The target is retinoschisin: MCVVFSFPECPYHKPLGFESGEVTPDQITCSNLDQYVGWYSSWTANKARLNSQGFGCAWLSKYQDSSQWLQIDLKEVKVISGILTQGRCDIDEWMTKYSVQYRTDENLNWIYYKDQTGNNRVFYGNSDRTSTVQNLLRPPIISRFIRLIPLGWHVRIAIRMELLECVSKCA

The starting minibinder is: QEEPSESFLREGKFILKVMTSKSYSKSYKEELLKRIEKTPNSPDFSEAEKKYHKKNIKKFKKILAQ

Modelled complex:
């Protein structure tokens, strides 16, 4: 008999697969039609993977303003219970604050994740490039599409990330 | 006449730090230089950035050859 978790508590937070590669490149997109190309690498959306090292280790937004986004297509409706972020692996650039949008279907309008007062929730992001900042979602997001909307950054929007899926522990 | 962007210059400074530091292996520096050489005429670079990039490739080759 599976133990059904009750909201807002998630019994088990499973990494979705940004770090492992289970989230495939086609699932991660961004607001930039023309991706940022630096001196030594492309810094495309599909590079936004937690703990990635080496050349081209993160997504770097081409533009630094509040109209940018990083989007994840989960391929199906999932229960997302957390977001992990890191900055760029090699140069001191990172996202400091963000909001989250989601929708269950591409034909629907985006919905902002709200705080308890009904305002768009502002999540604190990173304050250095190497630390992992965890933001748990209480309640979790039940959706297929998720966007991170950067609201603050140090020098440039730079993201390595993971999503946590809420799963029950079956016995 | 445009100046290179701040982020472009920051990458250039980082690469110079890598090339001149004993903390990075020769193989790491060689791979970095190989990658830099592939981007000299990127359509995403301004004319000022292309000029700065080209001059710095020559500099990095010199440093790595020592």
């Amino acid at each position: 008999m599976c133990v059904v978790f009750s909201f807002p508590e998630c019994p088990y937070h499973k990494p979705l697969g940004f770090e492992s590669g289970e989230v495939t490149p086609d699932q991660i997109t961004c607001s930039n039609l023309d991706q940022y190309v630096g001196w030594y690498s492309s810094w495309t959306a599909n590079k936004a993977r937690l703990n990635s090292q080496g050349f081209g280790c993160a997504w770097l937004s081409k533009y630094q303003d509040s109209s940018q986004w990083l989007q994840i297509d989960l391929k199906e409706v999932k229960v997302i219970s957390g977001i992990l972020t890191q900055g760029r692996c090699d140069i001191d650039e990172w996202m400091t604050k963000y909001s989250v949008q989601y929708r269950t279907d591409e034909n629907l309008n985006w919905i902002y994740y709200k705080d308890q007062t009904g305002n768009n929730r502002v999540f604190y992001g990173n304050s250095d490039r190497t630390s992992t900042v965890q933001n748990l979602l209480r309640p979790p997001i039940i959706s297929r599409f998720i966007r991170l909307i950067p609201l603050g950054w140090h020098v440039r929007i730079a993201i390595r990330m993971e999503l946590l899926e809420c799963v029950s522990k079956c016995a | 006449q445009e100046e290179p962007s701040e982020s472009f210059l920051r990458e250039g400074k980082f690469i110079l730090k890598v090339m001149t530091s004993k903390s990075y292996s020769k193989s790491y520096k060689e791979e970095l230089l190989k990658r830099i050489e592939k981007t000299p005429n990127s359509p995403d670079f301004s004319e000022a950035e292309k000029k700065y990039h080209k001059k710095n490739i020559k500099k990095f080759k010199k440093i790595l050859a020592q």

Every structure and binding effect described here is predicted by computation, not measured.

## Variant 1

Binder residues E31 and R35 lie against target F55, R35 also hydrogen-bonds to target Y40, and F45 and N56 touch target G38 and W39, respectively. What do E31→D, R35→K, F45→H and N56→E do?

The variant is predicted to bind worse, so the start remains the parent sequence, the best design so far. D31 lets go of F55 and K35 loses Y40, suggesting that these shorter side chains lack reach.

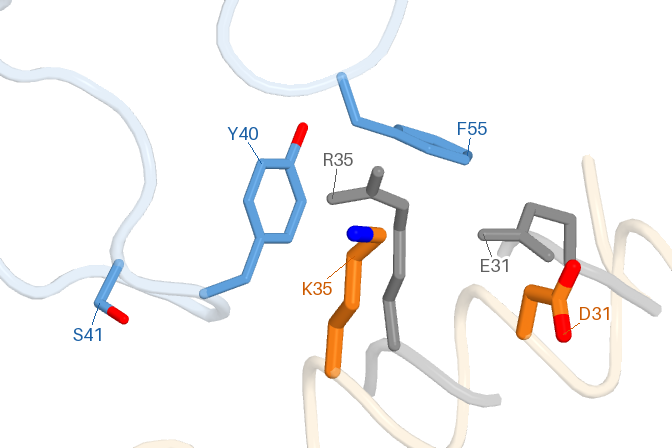
R35→K and E31→D near target Y40, S41 and F55, with old side chains gray, new ones orange and target residues blue. In every panel, a dashed line is a polar contact in that particular model; some don't hold up in repeat predictions, and the text doesn't count them.

## Variant 2

The binder's S7 hydrogen-bonds to target R156, while G12 and F60 graze target W39. How do S7→Y, G12→V and F60→L fare?

The result is inferior by the score. Y7 rests on target V155 and R156, and V12 meets W39, but binder F8 and E11 lose their hydrogen bonds to W39. Added bulk may disturb the tryptophan's fit.

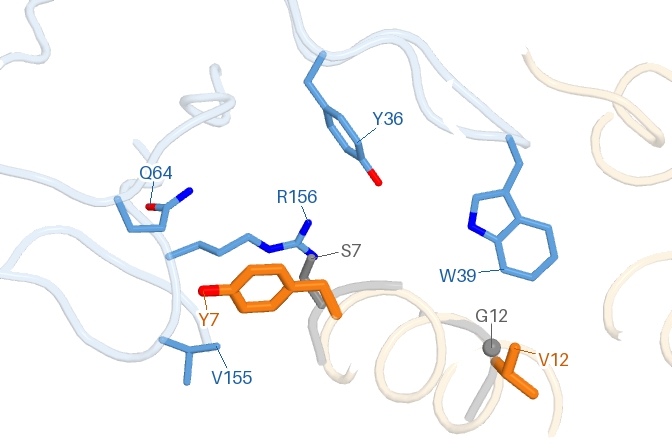
S7→Y and G12→V near target W39, V155 and R156.

## Variant 3

Binder F8 holds target W39, D44 pairs with target K62, and S42 and F60 brush target V37 and W39. What follows from F8→E, S42→I, D44→I and F60→I?

Predicted binding is worse. E8 gains a salt bridge to target R156 and I42 settles against V37, but these may not repay losing the K62 salt bridge and binder E11's hydrogen bond to W39.

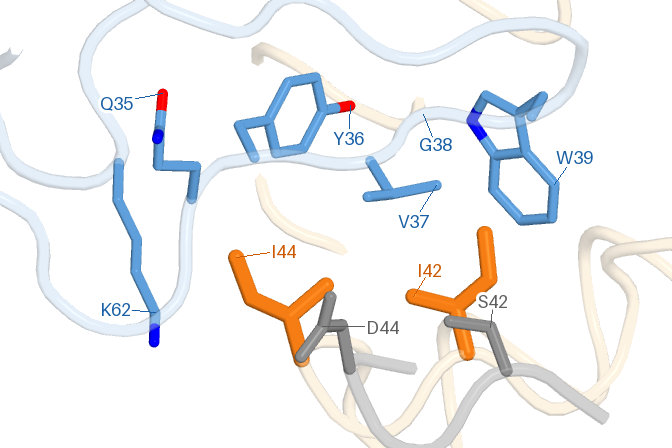
D44→I and S42→I near target Y36, V37 and K62.

## Variant 4

Binder I15 touches target W39 and Y40, and H53 also meets W39. What happens with I15→V and H53→M?

This variant is superior by the score and becomes the parent sequence. V15 keeps Y40 and M53 keeps W39, while binder F14 now reaches Y40 and F60 reaches W39. Together the changes may improve the nonpolar fit around both rings.

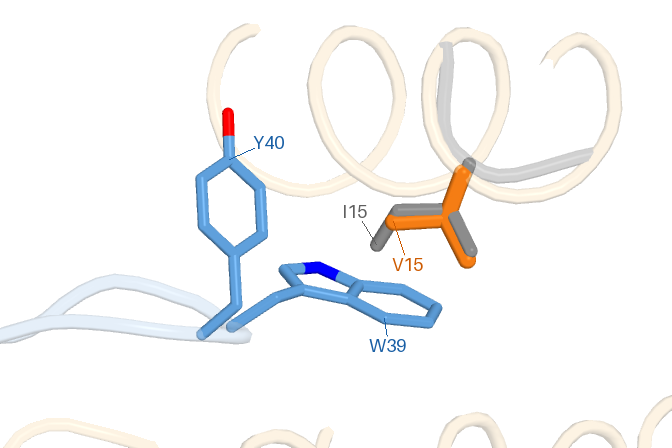
I15→V beside target W39 and Y40.

## Variant 5

Binder F14 sits against target Y40, D90 and I91, whereas E47 has no lasting contact. Do F14→Y and E47→P matter?

The variant is about level by the score, and the parent sequence stays. Y14 keeps the same partners and P47 gains none, so either ring seems to suit position 14.

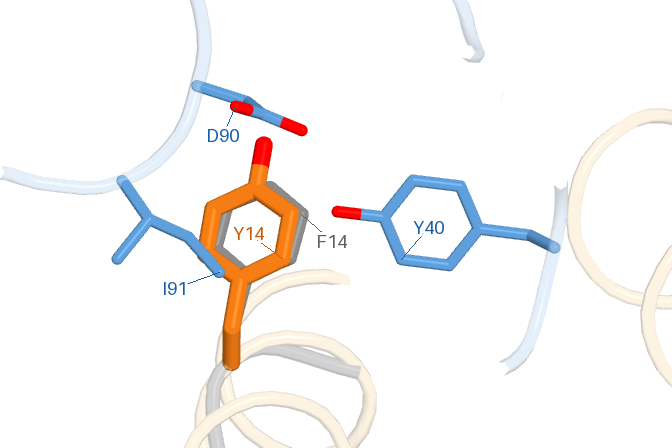
F14→Y beside target Y40, D90 and I91.

## Variant 6

Binder S7 hydrogen-bonds to target R156, F14 covers target Y40, D90 and I91, and loop residue N41 has no regular partner. What if F14→Y comes with S7→D and N41→D?

The variant is predicted to bind better, and all three changes carry forward. Y14 keeps the ring's contacts, and D7 forms a salt bridge with R156. That charge pairing is a plausible cause, though it is not tested alone.

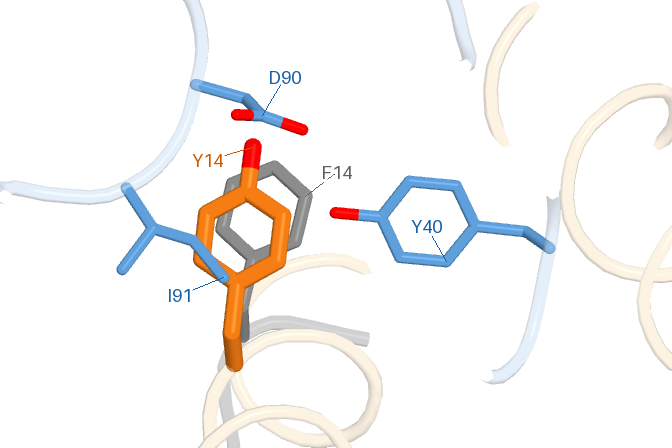
F14→Y among target Y40, D90 and I91.

## Variant 7

Binder D7 pairs with target R156, G12 skims target W39, Y28 and R35 touch target F55, and R35 also bonds to target Y40. Where do D7→S, G12→A, Y28→K and R35→G lead?

They leave the design far inferior by the score. A12 meets W39 and K28 keeps F55, but S7 trades the salt bridge for a hydrogen bond and G35 gives up arginine's contacts. Glycine may also loosen the second helix.

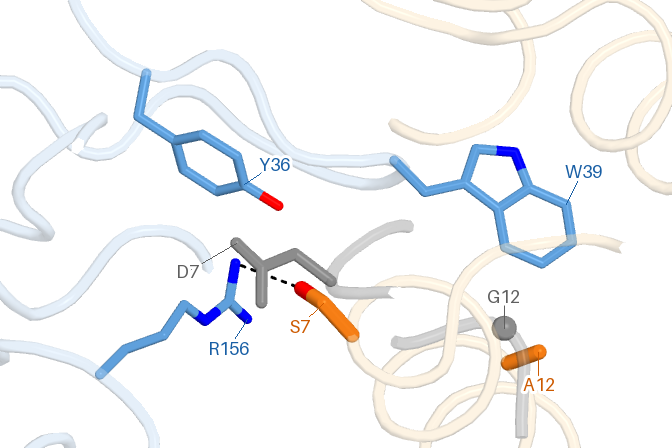
D7→S and G12→A near target Y36, W39 and R156.

## Variant 8

Binder L32 lies against target Y40 and F55, and loop residue F45 against target V37 and G38. What is the effect of L32→I and F45→Q?

Predicted binding is much worse. I32 keeps both partners, but Q45 only grazes V37 and binder Y14 loses Y40. A polar side chain in the loop and altered branching in the helix could each weaken packing.

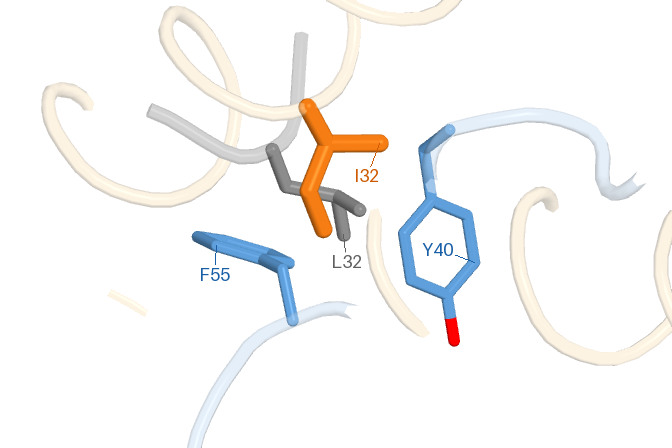
L32→I beside target Y40 and F55.

## Variant 9

Binder Y14 covers target Y40, D90 and I91, while D44 and F45 sit by target V37. How does the design respond to Y14→K, D44→W and F45→Y?

It is far inferior by the score, and no reliable bound arrangement emerges. Removing a ring while enlarging the loop residues may spoil the fit, but there are no contacts to check this against.

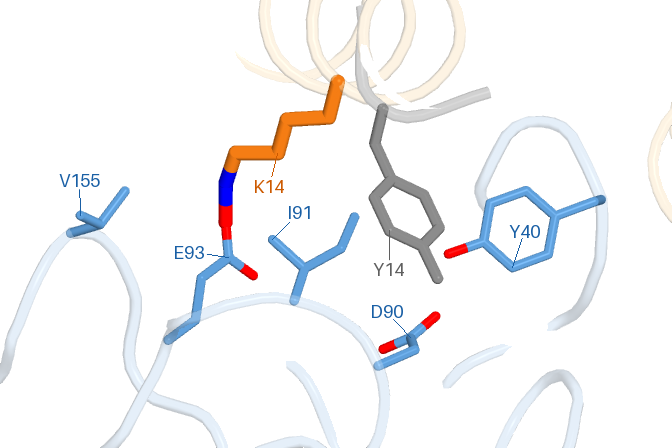
Y14→K near target Y40, D90 and I91.

## Variant 10

Binder D7 pairs with target R156, F8 holds target W39, and Y14 and L32 share target Y40. What comes of D7→Q, F8→Q, Y14→H and L32→I?

The variant is predicted to bind far worse. Q8 hydrogen-bonds to W39 and I32 keeps its partners, but Q7 loses R156 and H14 retains only target I91. Lost charge pairing and aromatic surface probably both contribute.

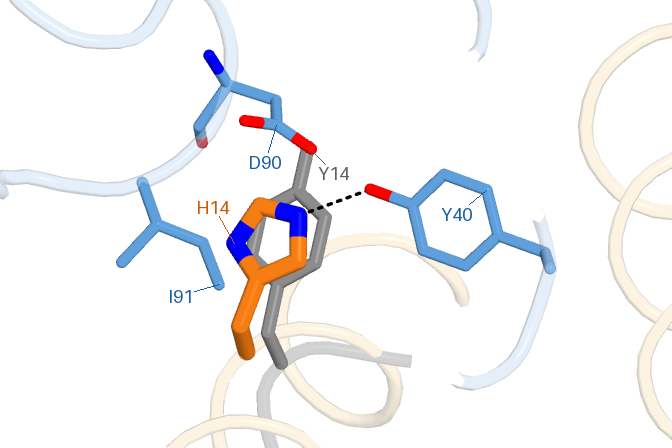
Y14→H near target Y40, D90 and I91.

## Variant 11

Binder I36 and T39 both touch target W39, and the threonine hydrogen-bonds to its backbone. What do I36→W and T39→M bring?

By the score the result is far inferior, and the binder cannot be placed with confidence. The larger side chains may crowd W39.

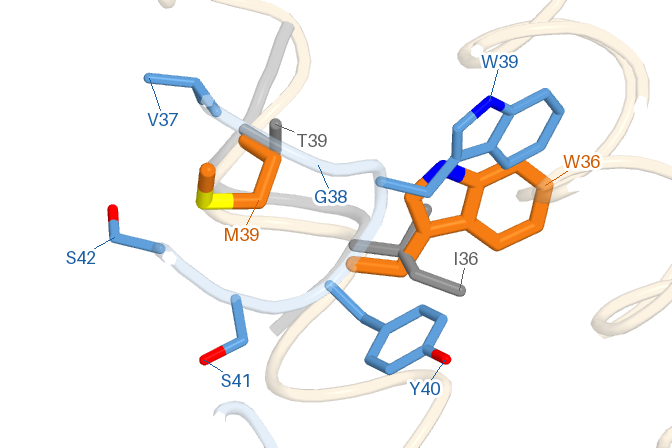
T39→M and I36→W near target G38, W39 and Y40.

## Variant 12

Binder F8 and E11 both hydrogen-bond to target W39, E11 also bonds to target Y36, and D44 touches target V37. How do F8→I, E11→Y and D44→L turn out?

Predicted binding is far worse, with no dependable model of the complex. One possibility is that tyrosine cannot reproduce glutamate's hydrogen bonds in the same space.

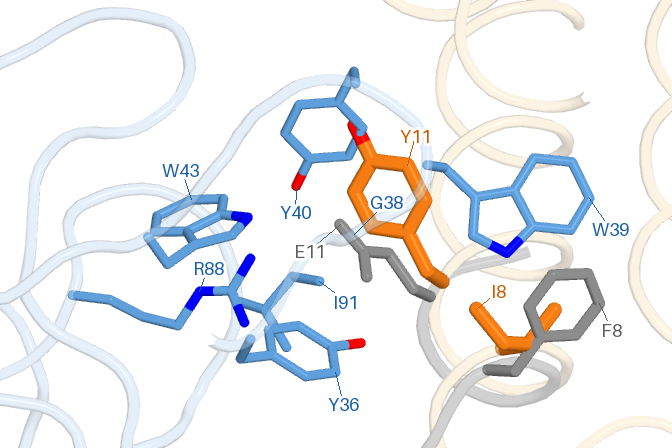
E11→Y and F8→I, laid onto the parent sequence's pose, near target Y36, W39 and R88.

## Variant 13

Binder D7 pairs with target R156, E31 touches target F55, and I36 and Y52 flank target W39. What about D7→E, E31→R, I36→V and Y52→R?

This combination is inferior by the score. V36 keeps W39, but E7 touches R156 without a salt bridge, R31 scarcely reaches F55, and R52 leaves W39. These losses probably add up.

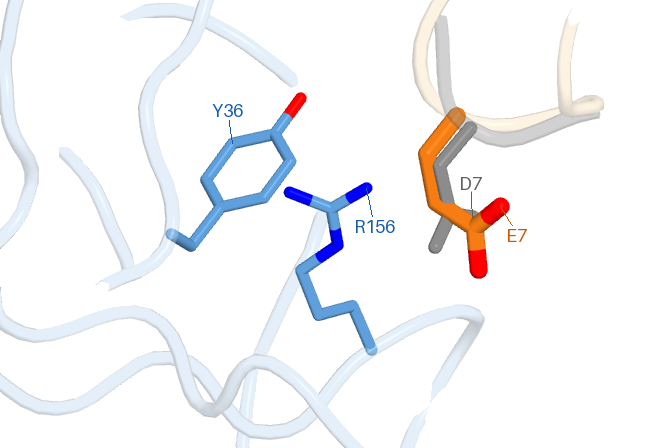
D7→E near target Y36 and R156.

## Variant 14

Binder R10 forms a salt bridge with target E93 and touches target V155, though it lies near the like-charged target R156. Binder M53 meets target W39. What results from R10→V and M53→V?

The variant is predicted to bind much worse. V53 still touches W39, but V10 has no lasting partner, suggesting that arginine's contacts outweigh any repulsion.

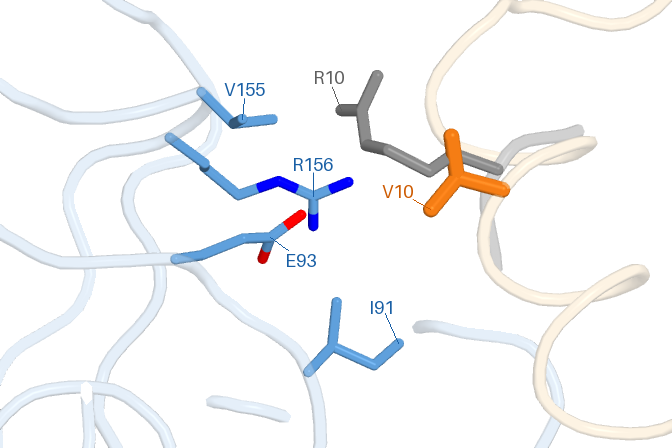
R10→V near target E93, V155 and R156.

## Variant 15

Binder E2 and P4 make no sustained contact, Y28 touches target F55, and Y52 touches target W39. How do E2→G, P4→F, Y28→Q and Y52→F compare?

The variant is superior by the score and becomes the parent sequence. G2 and F4 stay uninvolved, Q28 only brushes F55, and F52 keeps W39. Binder R10, E11 and Y14 gain contacts with target I91, R156 and F55, respectively, while binder T39 loses W39. The interface may settle more favorably, but no single change can take the credit.

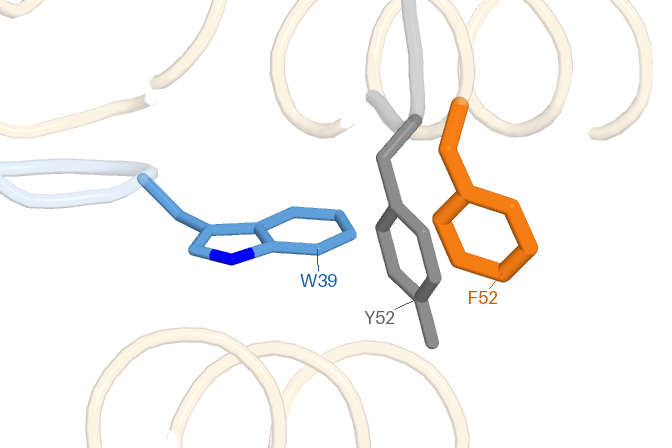
Y52→F beside target W39.

## Variant 16

Binder V15 touches target W39 and Y40 from the first helix, and M53 touches W39 from the third. What happens with V15→P and M53→P?

Predicted binding is far worse, and the binder's placement is uncertain. Proline lacks the backbone hydrogen that helices use for bonding, so it may distort both.

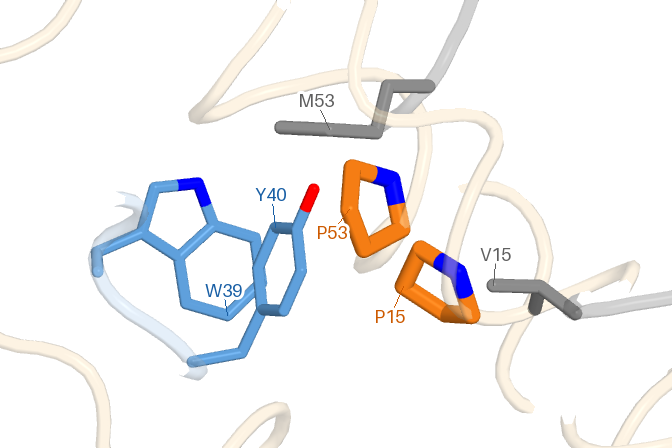
V15→P and M53→P near target W39 and Y40.

## What the predictions favor

The best design is variant 15, far superior to the start by the score and with a confidently modelled interface. It carries E2→G, P4→F, S7→D, F14→Y, I15→V, Y28→Q, N41→D, Y52→F and H53→M.

Its sequence is: QGEFSEDFLREGKYVLKVMTSKSYSKSQKEELLKRIEKTPDSPDFSEAEKKFMKKNIKKFKKILAQ

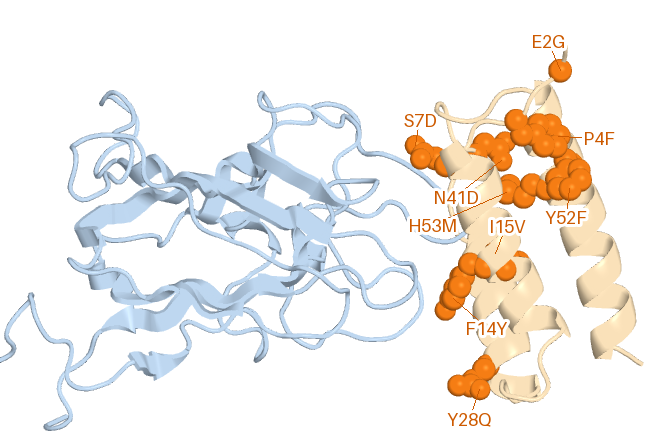
The final complex, with the target pale blue, the binder pale orange and side chains that differ from the start as orange spheres.

The predictions favor a nonpolar enclosure for target W39, built from binder F8, V15, F45, F52 and M53. Target Y40 and F55 are covered by a phenylalanine or tyrosine ring at binder position 14 together with L32, supported by I36 at Y40 and by V18, E31 and R35 at F55.

Around this core they favor matched charges: binder D7 and E11 with target R156, binder R10 with target E93, and binder D44 with target K62. E11 also hydrogen-bonds to target Y36 and W39.

They disfavor variants that remove these charges, make positions 8 or 45 polar, add bulk at 36 and 39, or put proline or glycine at helical contact sites. Because the changes always come in groups, each single-position preference remains an inference.